# Point mutations in a minibinder against an HTH hxlR-type domain-containing protein

Our target was an HTH hxlR-type domain-containing protein from Pseudomonadota.

Target sequence: MQAVEPPLAPEHGTPPPEPCRLVLDILNRIGDKWTVMVIGTLSNGPMRFNAIMRAISGISHRMLTLTLRGLEQDGLVKRTAYATIPPKVEYELTELGLSLIEPLRALGEWAVRNQPAIAAARARFGAGTAAPSE

Starting binder sequence: SKAEKLLKKFKKEREEFWREFIKEGRENAKIPGISLEELFEDMLSDFMEDLLEELGIKPEELKGLVEDIFFIFFVEAPEIIAFLKAEAAAEQ

The two are predicted to dock like this:
Amino acid sequence: MQAVEPPLAPEHGTPPPEPCRLVLDILNRIGDKWTVMVIGTLSNGPMRFNAIMRAISGISHRMLTLTLRGLEQDGLVKRTAYATIPPKVEYELTELGLSLIEPLRALGEWAVRNQPAIAAARARFGAGTAAPSE
Amino acid sequence: SKAEKLLKKFKKEREEFWREFIKEGRENAKIPGISLEELFEDMLSDFMEDLLEELGIKPEELKGLVEDIFFIFFVEAPEIIAFLKAEAAAEQ
Repeated sequence: MQAVEPPLAPEHGTPPPEPCRLVLDILNRIGDKWTVMVIGTLSNGPMRFNAIMRAISGISHRMLTLTLRGLEQDGLVKRTAYATIPPKVEYELTELGLSLIEPLRALGEWAVRNQPAIAAARARFGAGTAAPSE
Repeated sequence: SKAEKLLKKFKKEREEFWREFIKEGRENAKIPGISLEELFEDMLSDFMEDLLEELGIKPEELKGLVEDIFFIFFVEAPEIIAFLKAEAAAEQ
């Protein structure tokens, strides 16, 4: 995709063109690491809440609740409460949620491939403003 | 017997379940769209499944006893949920 400097910014009173706004919407929703990790965790089928939480190191009960609720609101995850005794409750990706696996995999592969370059750039930035020696 | 093990484990862990439910209910009561009834369903489902798995009991084994344990939680839940709802409402 060619990098084009948009002539418009939100504070200029004109929203971005419709395709750009749609992309920004989805990026805002899936740019959170917990969202990406939940989608990835559910890629293998339905799971109950505590199983998801155990699979994602460091996520709190509150953060998983927020993340699942947001994914439900976006139609990417569904919660099913089976009418059994005791009740069985599962979360799973919808068809739309499953369609995000490939884009997220591609992004993850890019991140892994470029981690050394990113780490090197961060080290140079943290060392201050020294001009490149070569 | 498996029935005796299940009852003993249930009695030992029942109070801890409610302690955790109240803790999570307080933390999650501020989240828009969160139902305390759904939170209870989620936590009880996980608790019962873990309890049975830990003891090697299949869900269809001891079905009557498993249902009795569920109904004890079900009877206790309304007062605790009402308390959490009242507490959350008072913060507004």

Every structure and outcome here was computed by comparing predicted complexes, and none was measured.

## Asp46→Leu

The first mutant, Asp46→Leu in the binder's second helix, was flagged for lower predicted affinity than the starting design. The aspartate had formed a salt bridge with target Arg48 and a hydrogen bond to the backbone of target Asn50. Leucine could supply neither, which probably explained the loss, although the mutant could not be placed reliably. The starting design remained the current lead.

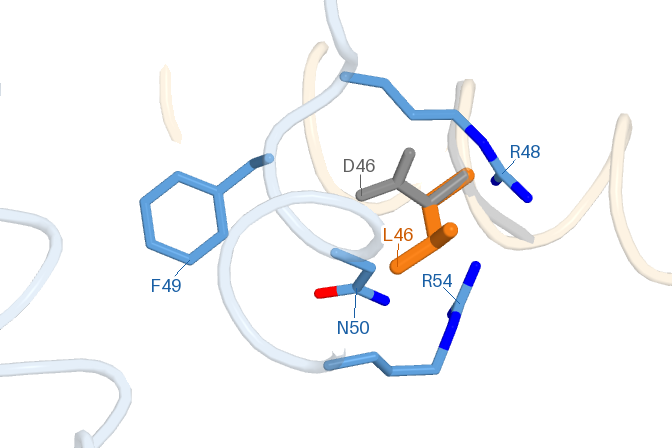
Asp46→Leu is overlaid on the earlier design's pose, with the old side chain gray, the new one orange, and target Arg48, Phe49, Asn50 and Arg54 blue. Throughout, dashed lines are the polar contacts of just the one model drawn; the text follows the consensus of the predictions, so the two can differ.

## Glu41→Asp

Upon Glu41→Asp, in the same helix, the complex was predicted to form less readily. The glutamate had made a salt bridge with target Arg79. Aspartate kept the charge but was one carbon shorter, so reach may have mattered; the modelled complex was too uncertain to confirm that.

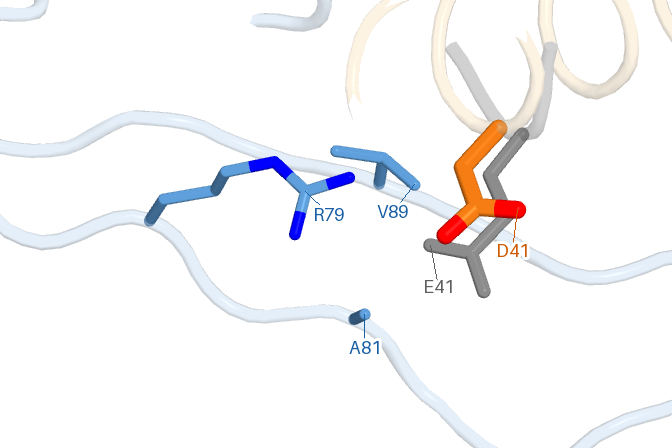
Glu41→Asp is shown with target Arg79, Ala81 and Val89.

## Glu38→Arg

Next to the current lead, the Glu38→Arg mutant was predicted to bind about equally well. This second-helix glutamate had paired with target Arg69 and met target Arg79 through packing and a backbone hydrogen bond. Arginine paired with target Glu72 instead and still lay against Arg79, bringing like charges together.

Elsewhere, binder Leu39 gained contact with target His61, while binder Glu24 lost its hydrogen bond to that histidine and binder Asp50 its salt bridge to target Arg54. Gains and losses may have cancelled, and the mutation was not kept.

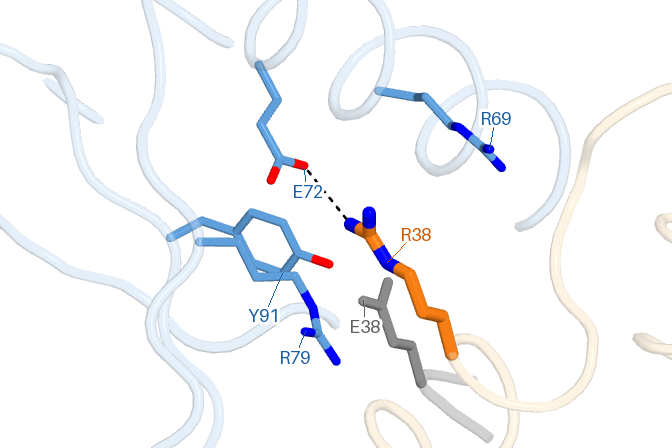
Glu38→Arg is shown with target Arg69, Glu72, Arg79 and Tyr91.

## Ile31→Trp

The predicted affinity of Ile31→Trp, set against the current lead, came out behind. The isoleucine, in the loop between the binder's first two helices, had rested on target Leu66. Tryptophan may have been too bulky for that hydrophobic contact, but no dependable arrangement emerged to show it.

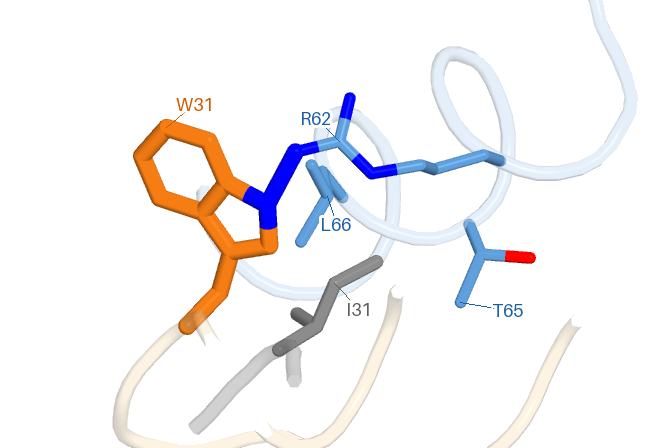
Ile31→Trp appears beside target Arg62, Thr65 and Leu66.

## Ile31→Glu

Computed affinity after Ile31→Glu stood about level with that of the current lead. A charged side chain had replaced the hydrophobic partner of target Leu66, yet the mutant's placement was uncertain, so contacts could not explain the tolerance. Isoleucine stayed.

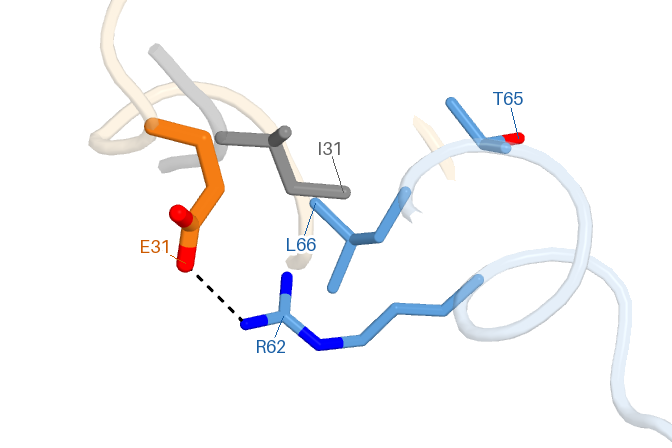
Ile31→Glu appears beside target Arg62, Thr65 and Leu66.

## Glu49→Tyr

Glu49→Tyr, in the second helix, registered a large rise in predicted affinity. The glutamate had lain against target Arg48 and formed a salt bridge with it. Tyrosine gave up the charge pairing but kept the packing, extended it to target Pro86 and Lys88, and hydrogen-bonded to the backbone of Pro86.

The likely lesson was that a positively charged patch need not call for an acid. Arginine and lysine offered long carbon stems which, with the proline, could accommodate a broad aromatic ring. This mutant became the current lead.

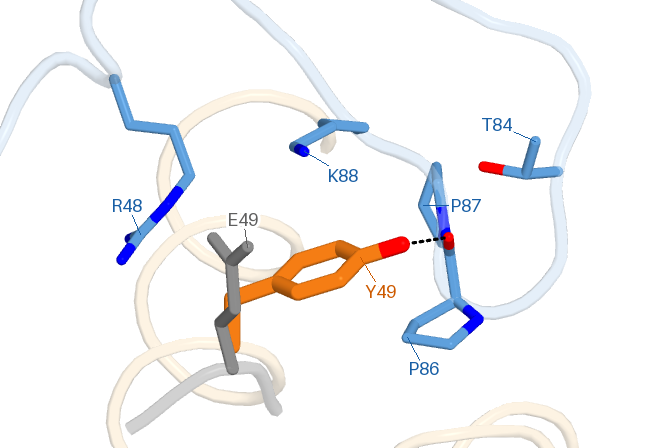
Glu49→Tyr is drawn with target Arg48, Thr84, Pro86, Pro87 and Lys88.

## Tyr49→Asp

Upon Tyr49→Asp, the complex was expected to form far less readily. The mutation removed the ring that had touched target Arg48, Pro86 and Lys88, along with its hydroxyl, and left no trustworthy binding geometry. A short acid apparently could not stand in for that surface, so Tyr49 was retained.

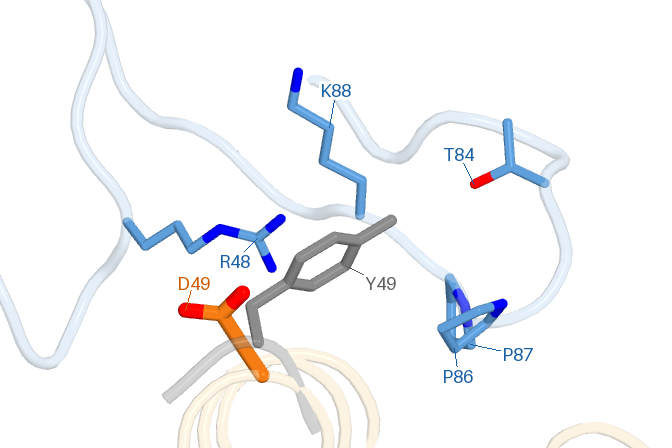
Tyr49→Asp is drawn with target Arg48, Thr84, Pro86, Pro87 and Lys88.

## Glu38→Asp

Beside the current lead, the Glu38→Asp mutant was modelled as binding about equally well. In this background, the glutamate had contacted target Arg79 through packing and a backbone hydrogen bond. Aspartate preserved both and added a salt bridge to the same arginine, without evident benefit. As arginine had also been tolerated here, charge seemed to matter little at this position. Glu38 stayed.

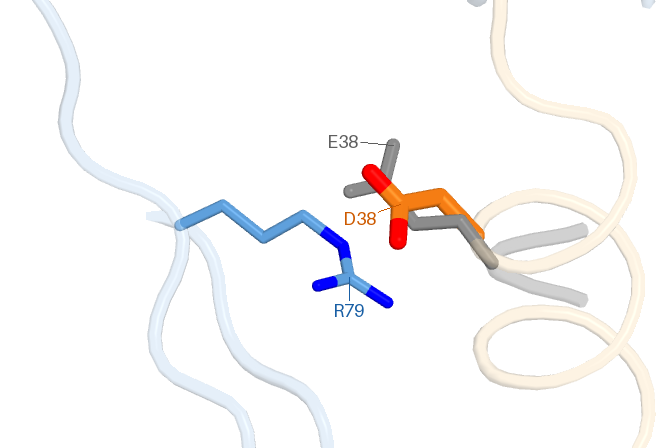
Glu38→Asp is shown next to target Arg79.

## Asp46→Lys

The computed affinity of Asp46→Lys came out far behind that of the current lead. The aspartate had paired with target Arg48 and accepted a hydrogen bond from the backbone of target Asn50. Lysine could not accept that bond and would presumably have been repelled by the arginine, though the prediction did not settle on a clear structure.

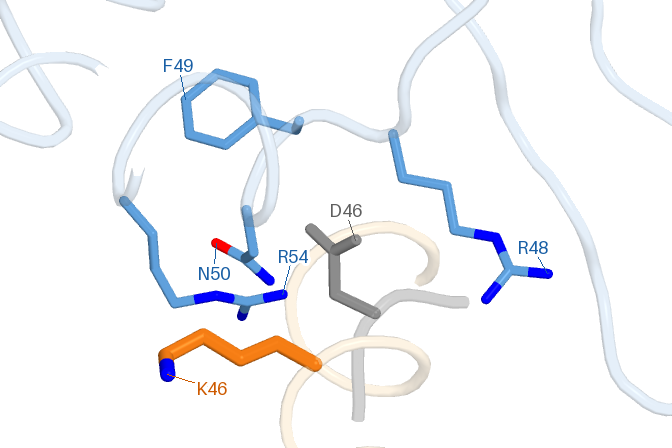
Asp46→Lys is shown with target Arg48, Phe49, Asn50 and Arg54.

## Asn28→Ser

Predicted affinity after Asn28→Ser, in the binder's first helix, stood roughly level with that of the current lead. Asparagine had only grazed target His61 and Thr65, and serine made no consistent contact. There had apparently been little to lose, and the mutation was set aside.

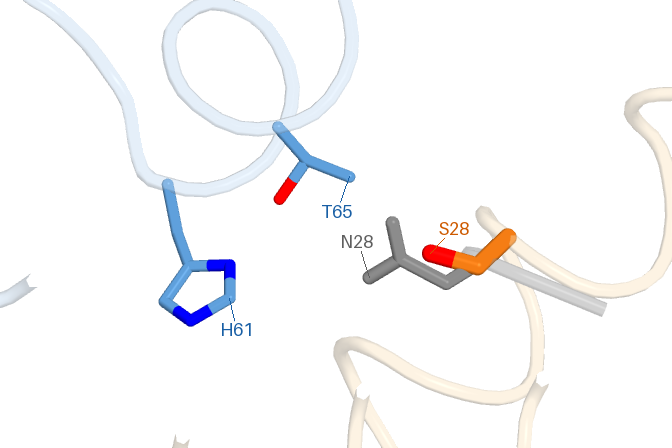
Asn28→Ser appears with target His61 and Thr65.

## Asn28→Leu

For Asn28→Leu, the affinity prediction pointed up. Where asparagine had merely brushed the surface, leucine settled against target Arg62 and Thr65, although binder Ile34 lost its contact with that threonine. A larger nonpolar side chain plausibly suited the arginine's stem and the threonine's methyl group better than either asparagine or serine. Leu28 joined Tyr49 in the current lead.

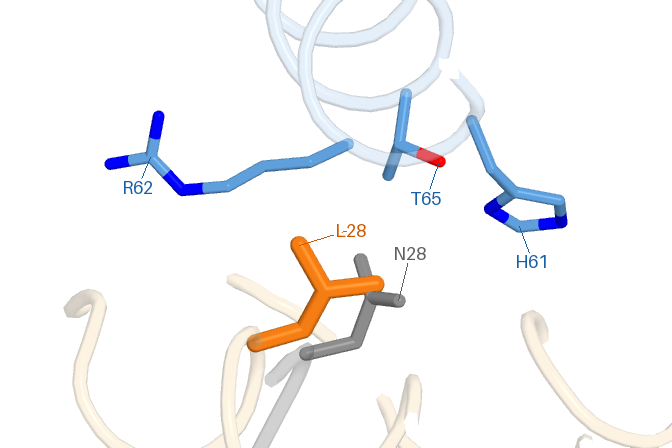
Asn28→Leu appears with target His61, Arg62 and Thr65.

## Gly33→Tyr

Upon Gly33→Tyr, in the binder's loop, the complex was predicted to form about as readily as before. Glycine had made a backbone hydrogen bond to target Arg69, whereas tyrosine leaned against that residue. One interaction seemed to have been traded for another of similar worth, and glycine remained.

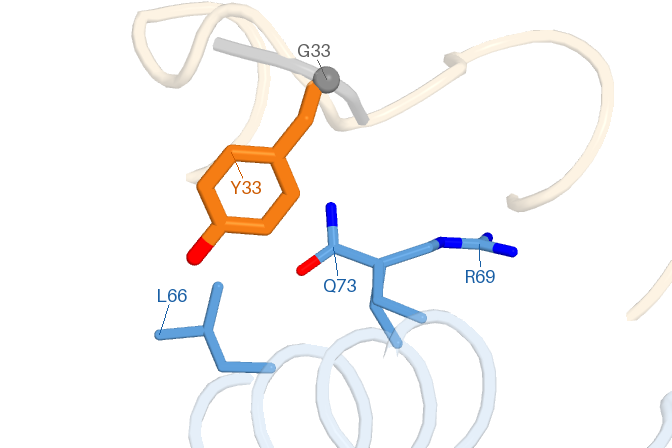
Gly33→Tyr is drawn with target Leu66, Arg69 and Gln73.

## Ile31→Glu alongside Leu28 and Tyr49

Next to the current lead, which now carried Leu28 and Tyr49, the Ile31→Glu mutant was expected to bind about equally well. Glutamate kept isoleucine's contact with target Leu66 and added a salt bridge to target Arg62, while binder Leu28 also reached Leu66. The cost of drawing a charge out of water may have offset those additions. The mutation was not carried forward.

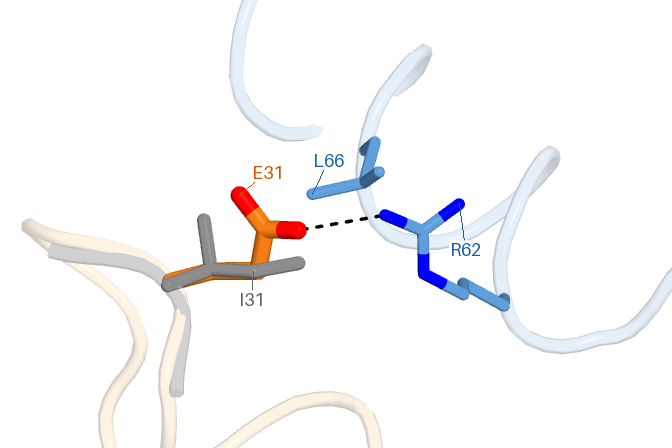
Ile31→Glu is shown with target Arg62 and Leu66.

## Phe70→Val

The modelled affinity of Phe70→Val, in the third helix, came out ahead of the current lead's. Phenylalanine had covered target Ile85 and Pro87, and valine sat against target Pro86 and Pro87. Binder Tyr49 also gained a hydrogen bond to target Thr84, and binder Phe74 came into contact with Pro87.

The smaller side chain may have let this target loop nestle closer to the surrounding binder residues. Val70 was carried into the current lead.

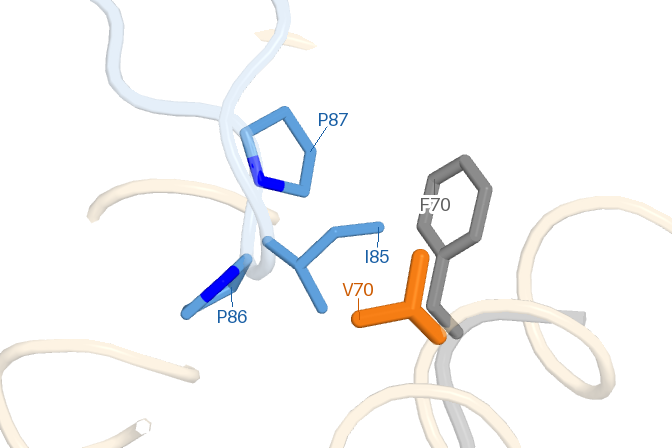
Phe70→Val is shown with target Ile85, Pro86 and Pro87.

## Ile31→Glu alongside Leu28, Tyr49 and Val70

With Val70 in place, Ile31→Glu left predicted affinity essentially flat. Glutamate again touched target Leu66, as isoleucine had, and paired with target Arg62. Binder Leu28 and Ile34 both gained contact with Leu66, and binder Asp50 hydrogen-bonded to target Asn50. The added contacts did not explain the unchanged outcome, and the current lead kept Ile31.

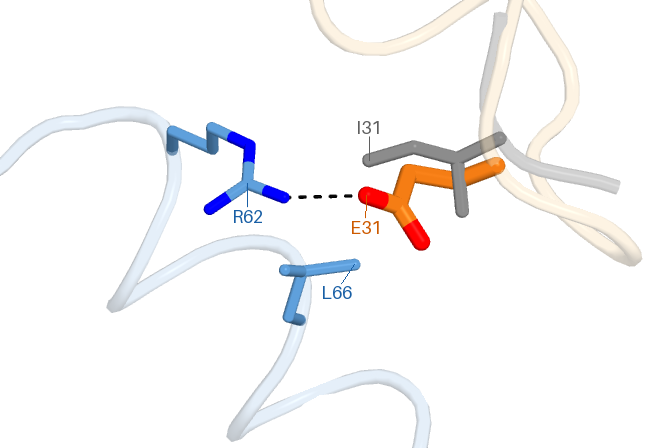
Ile31→Glu is drawn beside target Arg62 and Leu66.

## Asp46→Gln

Asp46→Gln drew a flag for a steep fall in predicted affinity. Like aspartate, glutamine lay against target Phe49 and Asn50, but the salt bridge to target Arg48 vanished, and its hydrogen bond to Asn50 no longer went to the backbone. Binder Val70 gained contact with target Ile85. However, binder Asp42 and Ser45 lost their packing against target Tyr91 and Lys88, respectively, and binder Tyr49 lost its bond to target Thr84.

Nonpolar, positive and neutral polar replacements had all fared worse, which suggested that this position depended on a compact, negatively charged side chain. Asp46 stayed.

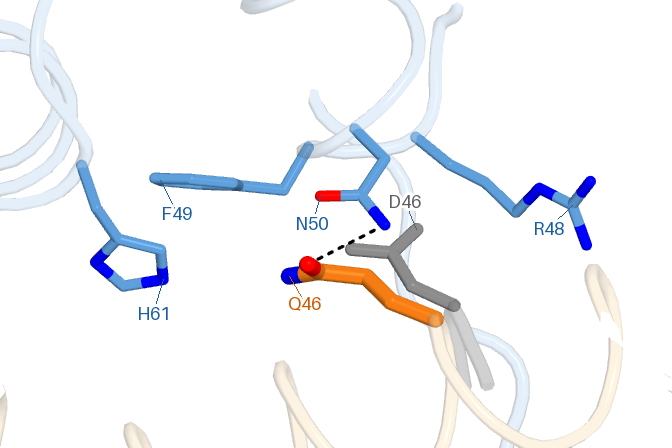
Asp46→Gln is shown with target Arg48, Phe49, Asn50 and His61.

## Asn28→Leu, Glu49→Tyr and Phe70→Val together

The best design overall combined these three mutations. It was predicted to bind far better than the starting design, and its interface was modelled with confidence.

Final binder sequence: SKAEKLLKKFKKEREEFWREFIKEGRELAKIPGISLEELFEDMLSDFMYDLLEELGIKPEELKGLVEDIVFIFFVEAPEIIAFLKAEAAAEQ

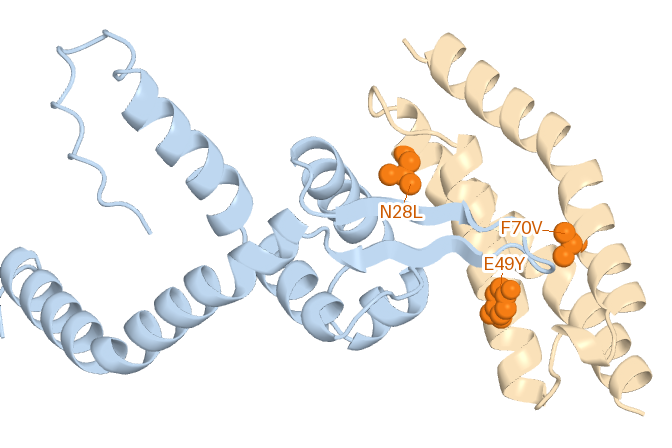
The whole final complex is shown with the target pale blue, the binder pale orange, and the side chains from Asn28→Leu, Glu49→Tyr and Phe70→Val as orange spheres.

So what did this target want from a binder? The predictions favored an acidic second helix facing the target's arginines, with Asp46 engaging target Arg48 and the backbone of target Asn50, and Glu41 reaching target Arg79. Binder Asp42, Ser45 and Asp50 added polar contacts, though their importance went untested.

Around that charged core, the predictions favored well-fitted packing: tyrosine at binder position 49 and a small hydrophobic valine at 70 against the target loop around Pro86, and leucine at 28 against target Arg62 and Thr65. Binder positions 33 and 38 tolerated the replacements tried, as did 31 with glutamate, and new salt bridges at 31 or 38 brought no clear advantage. The changes to avoid, by these predictions, were removing the acid at 46, shortening the one at 41, putting an acid in place of the ring at 49, and introducing bulky tryptophan at 31.